Target, an AdoMet activation domain-containing protein from a Bacillota bacterium: MNIVILEQIVFDTPLEMFTERLRIQNKPALIEEFAELLAEAKAIARPKVMFQVADIIESGEDYVVIAGQTFYSRKLTETLAKLKRVFPAIATCGRELAEWANGKDGVLASFYAQVLCEAAMGCAQDYFARYVAQHYQAKEITYFLPGTYDWPLDEQAKLFALLKDASVIGVELTPSGTMRPMKTVSAIYYEK

Starting design, a 64-residue minibinder: MNERIRELFDRASAFFNSRKATMSDEDWDRFFDILEEADETGDEEVIEELIEMLQEAGAVPPFQ

Here is the predicted structure of the unmutated complex.
């Protein structure tokens, strides 16, 4: 069972995307402040992904066995049962950017830093989708999140167990089910 | 910083990046005016106004 770590992910989202989404195009002082934070974030960010290619071993009416873990959810099983493989993965903005963001003073700077962390996590997810398409000849992928539909959040720990040691990409799952850094997503990705 | 406010900013940042925001330009401008005031003052009542605005936009559920 081979865990793949993707660390060559560039945070390169252009300023214009942020100013459009934040609707600050007519607020030059806000644009200037955000652009400064964006430049800092681009220098610091180390978005990361870890994943594996996991086989669907068996499934019943309300469970699916993925590699060495059994997941109990009717909706998850219905979604995955016909597939031969899935891609359990964790994508993160990275501890580096998260620590930078947590060090910001002031409400506005802190908010902007969280927007940047979210975008960096998005870059990790986008890179992962392209990597899987190219390297594994995968069709378009989507994902199923622990804690959605009838899939209990407490099974997130099983997803982390499939990936063995998330600390190698700076991610921790707490006993309460939160992830650190907060701008981290754990999911089972699958071919549509 | 208040943990409630930090969690709120986490949700707000995800909302802005989701590309599902439906607020008018006027509502976005008002949002940033309120955020700037919260940043300048640290006033808890201004922060509660920000929470209400995000709840109306669907970024934070309006339940209890």
């Amino acid at each position: 069972m081979n865990i793949v770590i993707l660390e060559q992910i560039v945070f390169d989202t252009p300023l214009e995307m942020f100013t459009e989404r934040l609707r600050i195009q007519n607020k030059p002082a806000l644009i200037e402040e955000f652009a400064e934070l964006l430049a800092e974030a681009k220098a610091i960010a180390r978005p990361k992904v870890m994943f594996q290619v996991a086989d669907i071993i068996e499934s019943g009416e309300d469970y699916v066995v993925i590699a060495g873990q059994t997941f109990y959810s009717r909706k998850l099983t219905e979604t995955l049962a016909k597939l031969k493989r899935v891609f359990p993965a964790i994508a993160t903005c990275g501890r580096e950017l998260a620590e930078w963001a947590n060090g910001k003073d002031g409400v506005l700077a802190s908010f902007y830093a969280q927007v940047l962390c979210e975008a960096a996590m998005g870059c990790a997810q986008d890179y992962f989708a392209r990597y899987v398409a190219q390297h594994y000849q995968a069709k378009e992928i989507t994902y199923f999140l622990p804690g959605t539909y009838d899939w209990p959040l407490d099974e997130q720990a099983k997803l982390f167990a499939l990936l063995k040691d998330a600390s190698v990409i700076g991610v921790e799952l707490t006993p309460s089910g939160t992830m650190r850094p907060m701008k981290t997503v754990s999911a089972i990705y699958y071919e549509k | 910083m208040n943990e409630r406010i930090r969690e709120l900013f986490d949700r707000a940042s995800a909302f802005f990046n989701s590309r599902k925001a439906t607020m008018s330009d006027e509502d976005w401008d008002r949002f940033f005016d309120i955020l700037e005031e919260a940043d300048e003052t640290g006033d808890e009542e201004v922060i509660e106004e920000l929470i209400e605005m995000l709840q109306e936009a669907g970024a934070v559920p309006p339940f209890q």

The target site centers on a hydrophobic patch formed by V107, L108, F111 and Y112, together with L22, I24 and L30. Around it lie the charged target residues R21, R23, K27, E118 and K183. The binder covers the site with helix 1, helix 2 and the loop between them.

All structures and binding changes here are computational predictions, with nothing measured at the bench. Each mutant is compared with the parent sequence, meaning the best design so far.

## F9Y+D39I

F9Y+D39I — predicted call: worse. In the parent sequence, F9 on helix 1 rests against target V107, S110 and F111, while D39 on helix 2 hydrogen-bonds to the backbone of target V107 and L108. Tyrosine adds a hydroxyl to a largely nonpolar contact, and isoleucine's side chain cannot hydrogen-bond. The mutant has no reliable pose, and either substitution could be responsible.

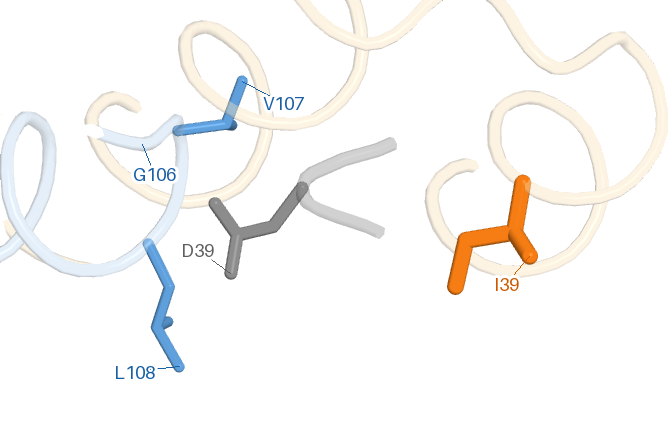
D39I overlaid on the parent pose beside target G106, V107 and L108, with the old side chain gray, the new one orange and target residues blue. Here and below, any dashes link polar atoms that lie close in one sampled model; the text counts only contacts that most of the models share.

## R19E

Our calculations indicate that R19E is roughly neutral toward complex formation. Binder loop residue R19 touches the like-charged target R21, so reversing its charge might be expected to help. No benefit appears, and the mutant's placement is too uncertain to show why. R19 stays.

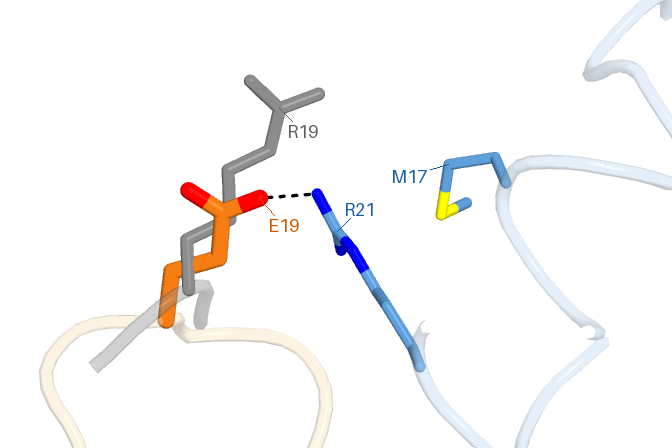
R19E with target M17 and R21.

## F16Y+N17E

Basically, F16Y+N17E pushes predicted binding downward. On helix 1, F16 contacts target L22 and F111, and N17 makes a backbone hydrogen bond with target R21 while touching target E118. Burying a hydroxyl or bringing two acids together could be costly, but no dependable pose confirms either.

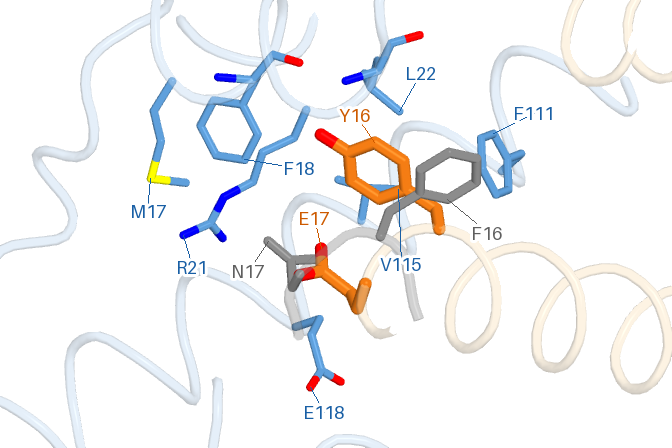
F16Y+N17E overlaid on the parent pose, near target R21, L22, F111 and E118.

## R6K

R6K — predicted call: no real difference. R6 on helix 1 only grazes target N102, S110 and Q114. Lysine keeps the positive charge at this peripheral position, which may explain the tolerance, although the mutant's pose is uncertain. R6 stays.

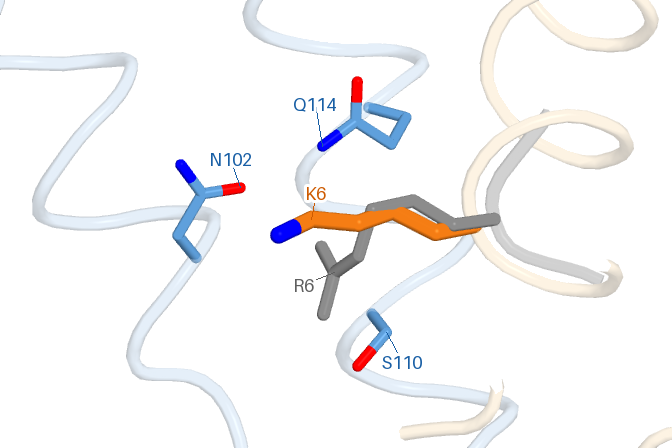
R6K with target N102, S110 and Q114.

## L35Q

Our calculations indicate that L35Q disfavors complex formation. L35 on helix 2 sits against target V107, L108 and F111. The mutant cannot be placed reliably, but that nonpolar surface probably offers glutamine's amide little to replace its hydrogen bonds with water.

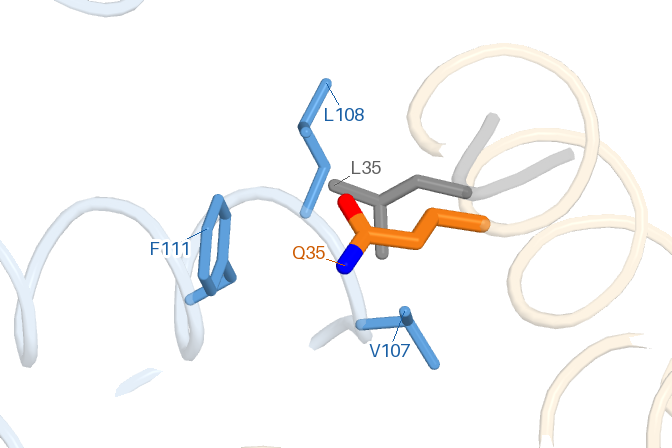
L35Q with target V107, L108 and F111.

## N17E+W28V

Basically, N17E+W28V leaves predicted binding about where it is. Binder E17 forms a salt bridge with target R21, and V28 on helix 2 keeps tryptophan's contact with target R23. Binder S13 trades contact with target Q114 for F111, and binder K20 gains a backbone hydrogen bond with target R23. However, binder D10 loses its salt bridge and backbone hydrogen bond with target K183. Gains and losses may cancel, and the pair is not carried forward.

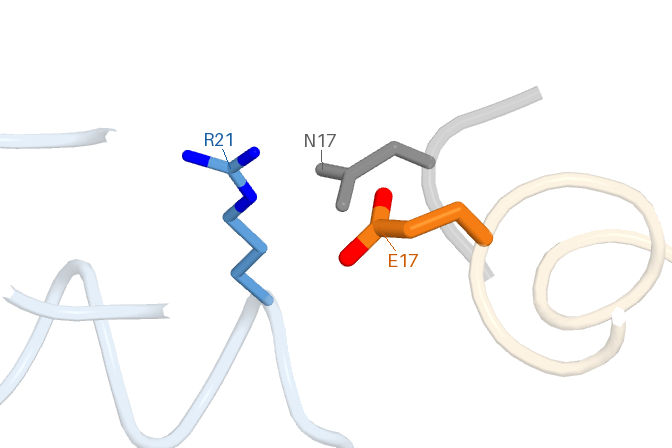
N17E beside target R21, with the old binder overlaid on the new pose.

## F31R

F31R — predicted call: worse. F31 on helix 2 meets the ring of target F111. Arginine would replace that aromatic contact with a charge beside the hydrophobic patch, a plausible penalty, though the model gives no trustworthy pose.

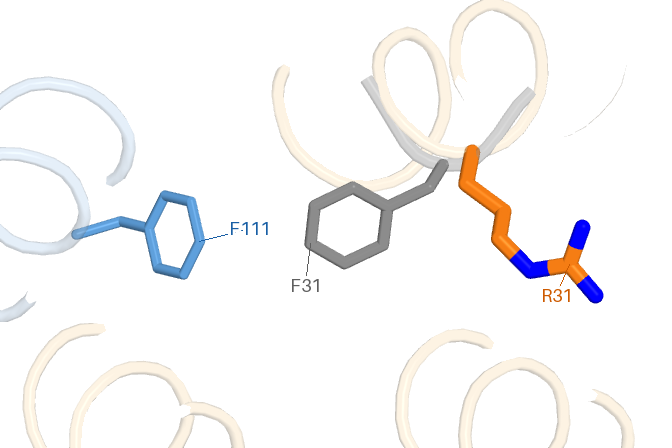
F31R overlaid on the parent pose beside target F111.

## D39Y

Our calculations indicate that D39Y disfavors complex formation. Binder D39 nestles against target G106, V107 and L108 where a helix begins, a setting in which a small carboxylate can accept hydrogen bonds from backbone amides. Bulky, neutral tyrosine probably cannot do the same, though its contacts are unresolved.

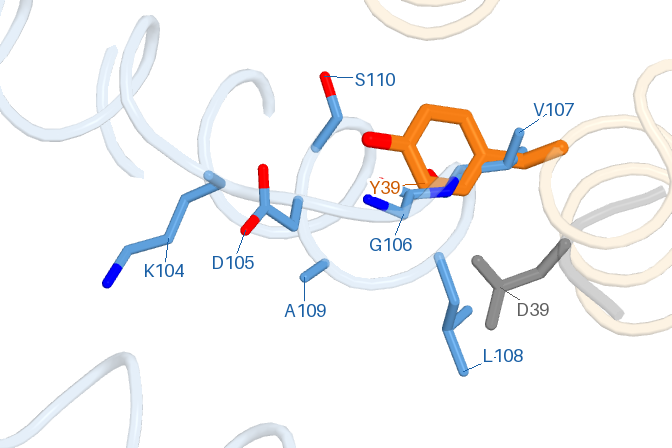
D39Y overlaid on the parent pose along target K104 through S110.

## F32K

Basically, F32K pushes predicted binding downward. F32 on helix 2 lies among target L22, I24, L30, F111 and Y112, spanning both sides of the patch. No clear pose emerges, but lysine likely fills this space poorly and pays to bury its charge.

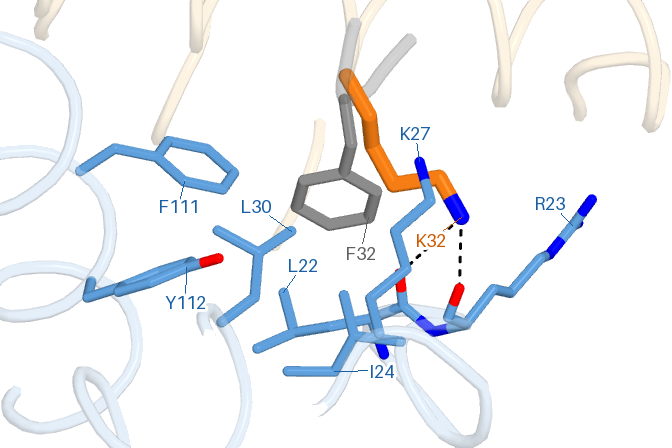
F32K with target L22, I24, L30, F111 and Y112.

## R19Y+D39E

R19Y+D39E — predicted call: worse. Tyrosine removes the binder loop's charge beside target R21. Glutamate keeps the charge of binder D39 but adds a methylene, possibly overshooting the backbone of target V107 and L108. The pose is uncertain, and the two effects cannot be separated.

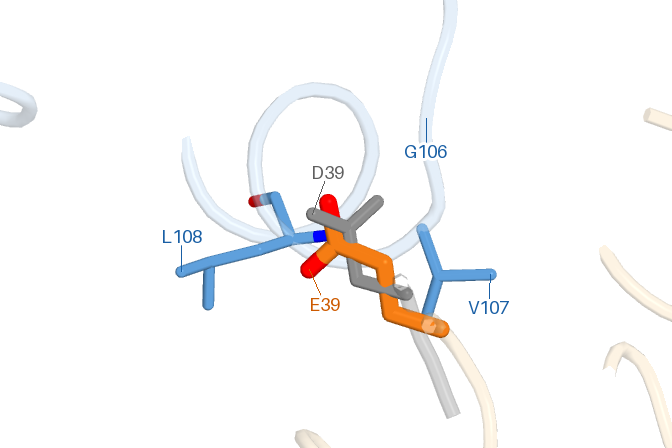
D39E with target G106, V107 and L108.

## K20E+L35I

Our calculations indicate that K20E+L35I favors complex formation, and it becomes the parent sequence. Binder loop position 20 has no lasting target contact as either residue. Binder I35 stays against target V107 and L108 but lacks leucine's contact with target F111. Elsewhere, binder M1 reaches target S110, and target L22 now touches binder W28 instead of F16 and F32.

Isoleucine's branched shape may suit the patch, or E20 may complement the nearby target arginines at a distance. The contacts do not settle which matters.

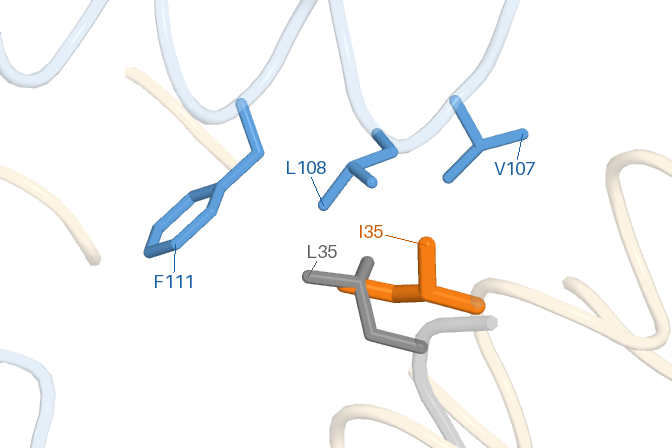
L35I with target V107, L108 and F111.

## D29Y

Basically, D29Y pushes predicted binding sharply downward. In the new parent sequence, D29 on helix 2 forms a salt bridge with target K27. Tyrosine removes the charge and adds bulk, which may explain the drop, although the mutant has no reliable pose.

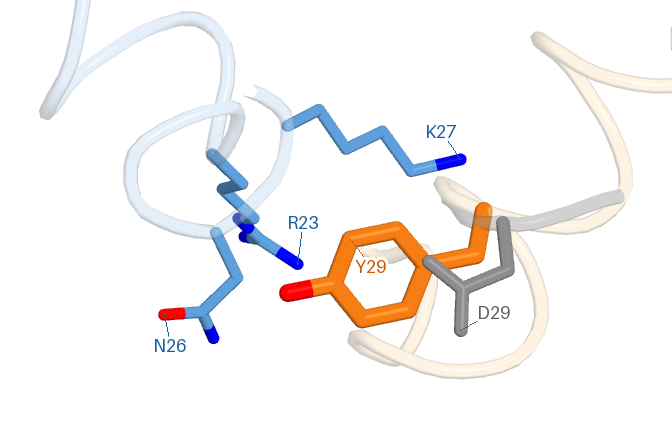
D29Y with target R23, N26 and K27.

## A14E+D39N

A14E+D39N — predicted call: worse. A14 on helix 1 only brushes target E118 and K183, and a glutamate there could be repelled by the former. Asparagine matches the size of binder D39 but, being neutral, may hold the backbone of target V107 and L108 less well. Neither substitution is isolated, and the new contacts are uncertain.

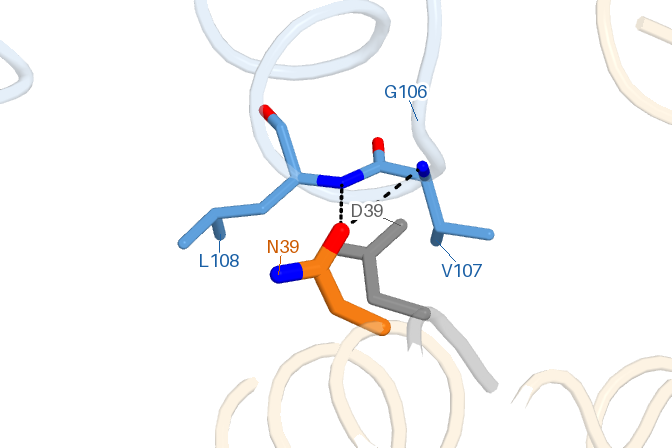
D39N with target G106, V107 and L108.

## I35Q

Our calculations indicate that I35Q strongly disfavors complex formation. Binder I35 covers target V107 and L108, whereas the mutant cannot be placed with confidence. Glutamine fares worse than both leucine and isoleucine here, suggesting that the position needs a nonpolar side chain.

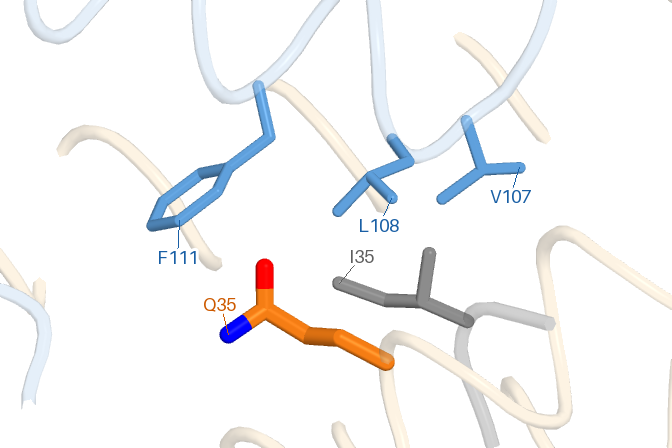
I35Q with target V107, L108 and F111.

## F9I+N17Y

Basically, F9I+N17Y pushes predicted binding neither way. Binder I9 retains phenylalanine's contacts with target V107, S110, F111 and Q114. Where binder N17 touches only target E118, Y17 also reaches target M17, F18, R21 and A119, with a backbone hydrogen bond to R21. Binder S13 gains target F111.

Against this, binder D10 loses its salt bridge with target K183, and binder F32 loses contact with target L30. These losses may offset the broader footprint. The parent sequence stays.

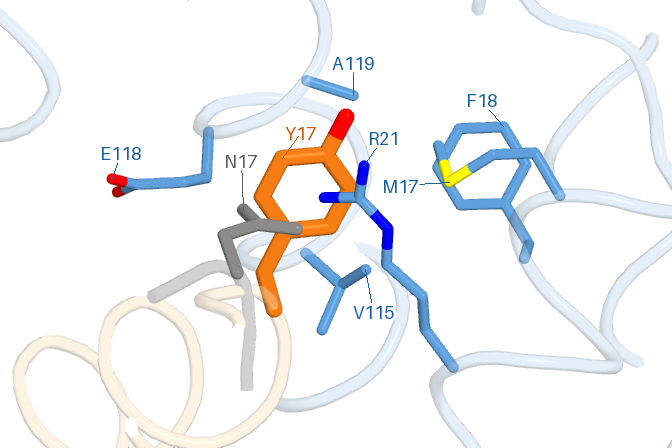
N17Y with target M17, F18, R21, V115, E118 and A119.

## D29W

D29W — predicted call: far worse. Tryptophan cannot replace the salt bridge from binder D29 to target K27, and no dependable pose results. The outcome echoes D29Y, but both replacements are large aromatics, so lost charge and added bulk remain competing explanations.

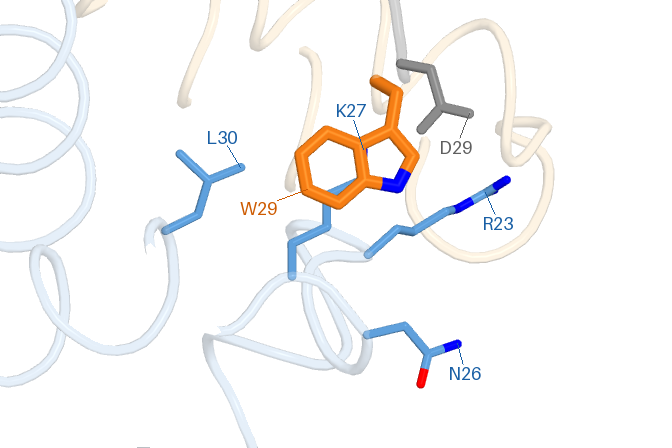
D29W overlaid on the parent pose near target R23, N26, K27 and L30.

## W28V

Our calculations indicate that W28V strongly favors complex formation, and it is carried forward. Binder W28 touches target L22 and R23. Valine keeps only the R23 contact, while binder F16 and F32 regain target L22. The smaller side chain may let these phenylalanines settle onto the patch.

The same substitution brings no net gain in N17E+W28V. There, N17E may mask a benefit, or there may be less to recover, since F16 and F32 already reach target L22 in the starting design.

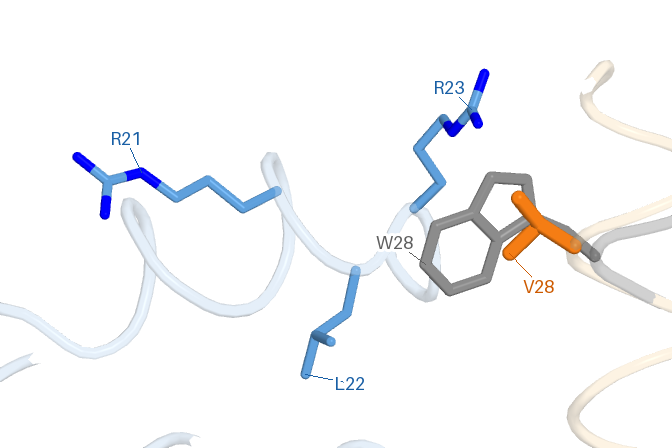
W28V with target R21, L22 and R23.

## Final design and what the target wants

The best design, K20E+W28V+L35I, is predicted to bind far better than the starting design: MNERIRELFDRASAFFNSREATMSDEDVDRFFDIIEEADETGDEEVIEELIEMLQEAGAVPPFQ

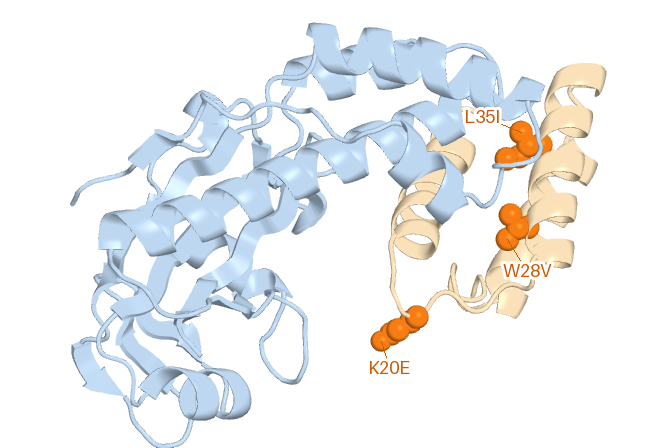
The final complex, with the target pale blue, the binder pale orange and side chains that differ from the start as orange spheres.

The predictions favor a nonpolar binder face around target F111, built from F9, F16, F31, F32 and I35, all of which touch it in the final model. Position 35 does best with an aliphatic side chain against target V107 and L108, and position 9 appears to tolerate isoleucine, at least alongside N17Y. At position 28, valine is favored over tryptophan in the K20E+L35I background.

Around this core, the predictions favor binder D29 opposite target K27 and binder D39 against the backbone of target V107 and L108. Every mutant replacing D39 fares worse, although only D39Y tests it alone. The final model also keeps salt bridges from binder D10 to target K183 and from binder D25 to target R23, neither tested directly.

The predictions argue against polar or charged side chains at binder positions 31, 32 and 35, and against bulky aromatics at 29 and 39. The peripheral substitutions R6K and R19E offer little, and new contacts at binder position 17 bring no net computed gain in mutants that lose contacts elsewhere.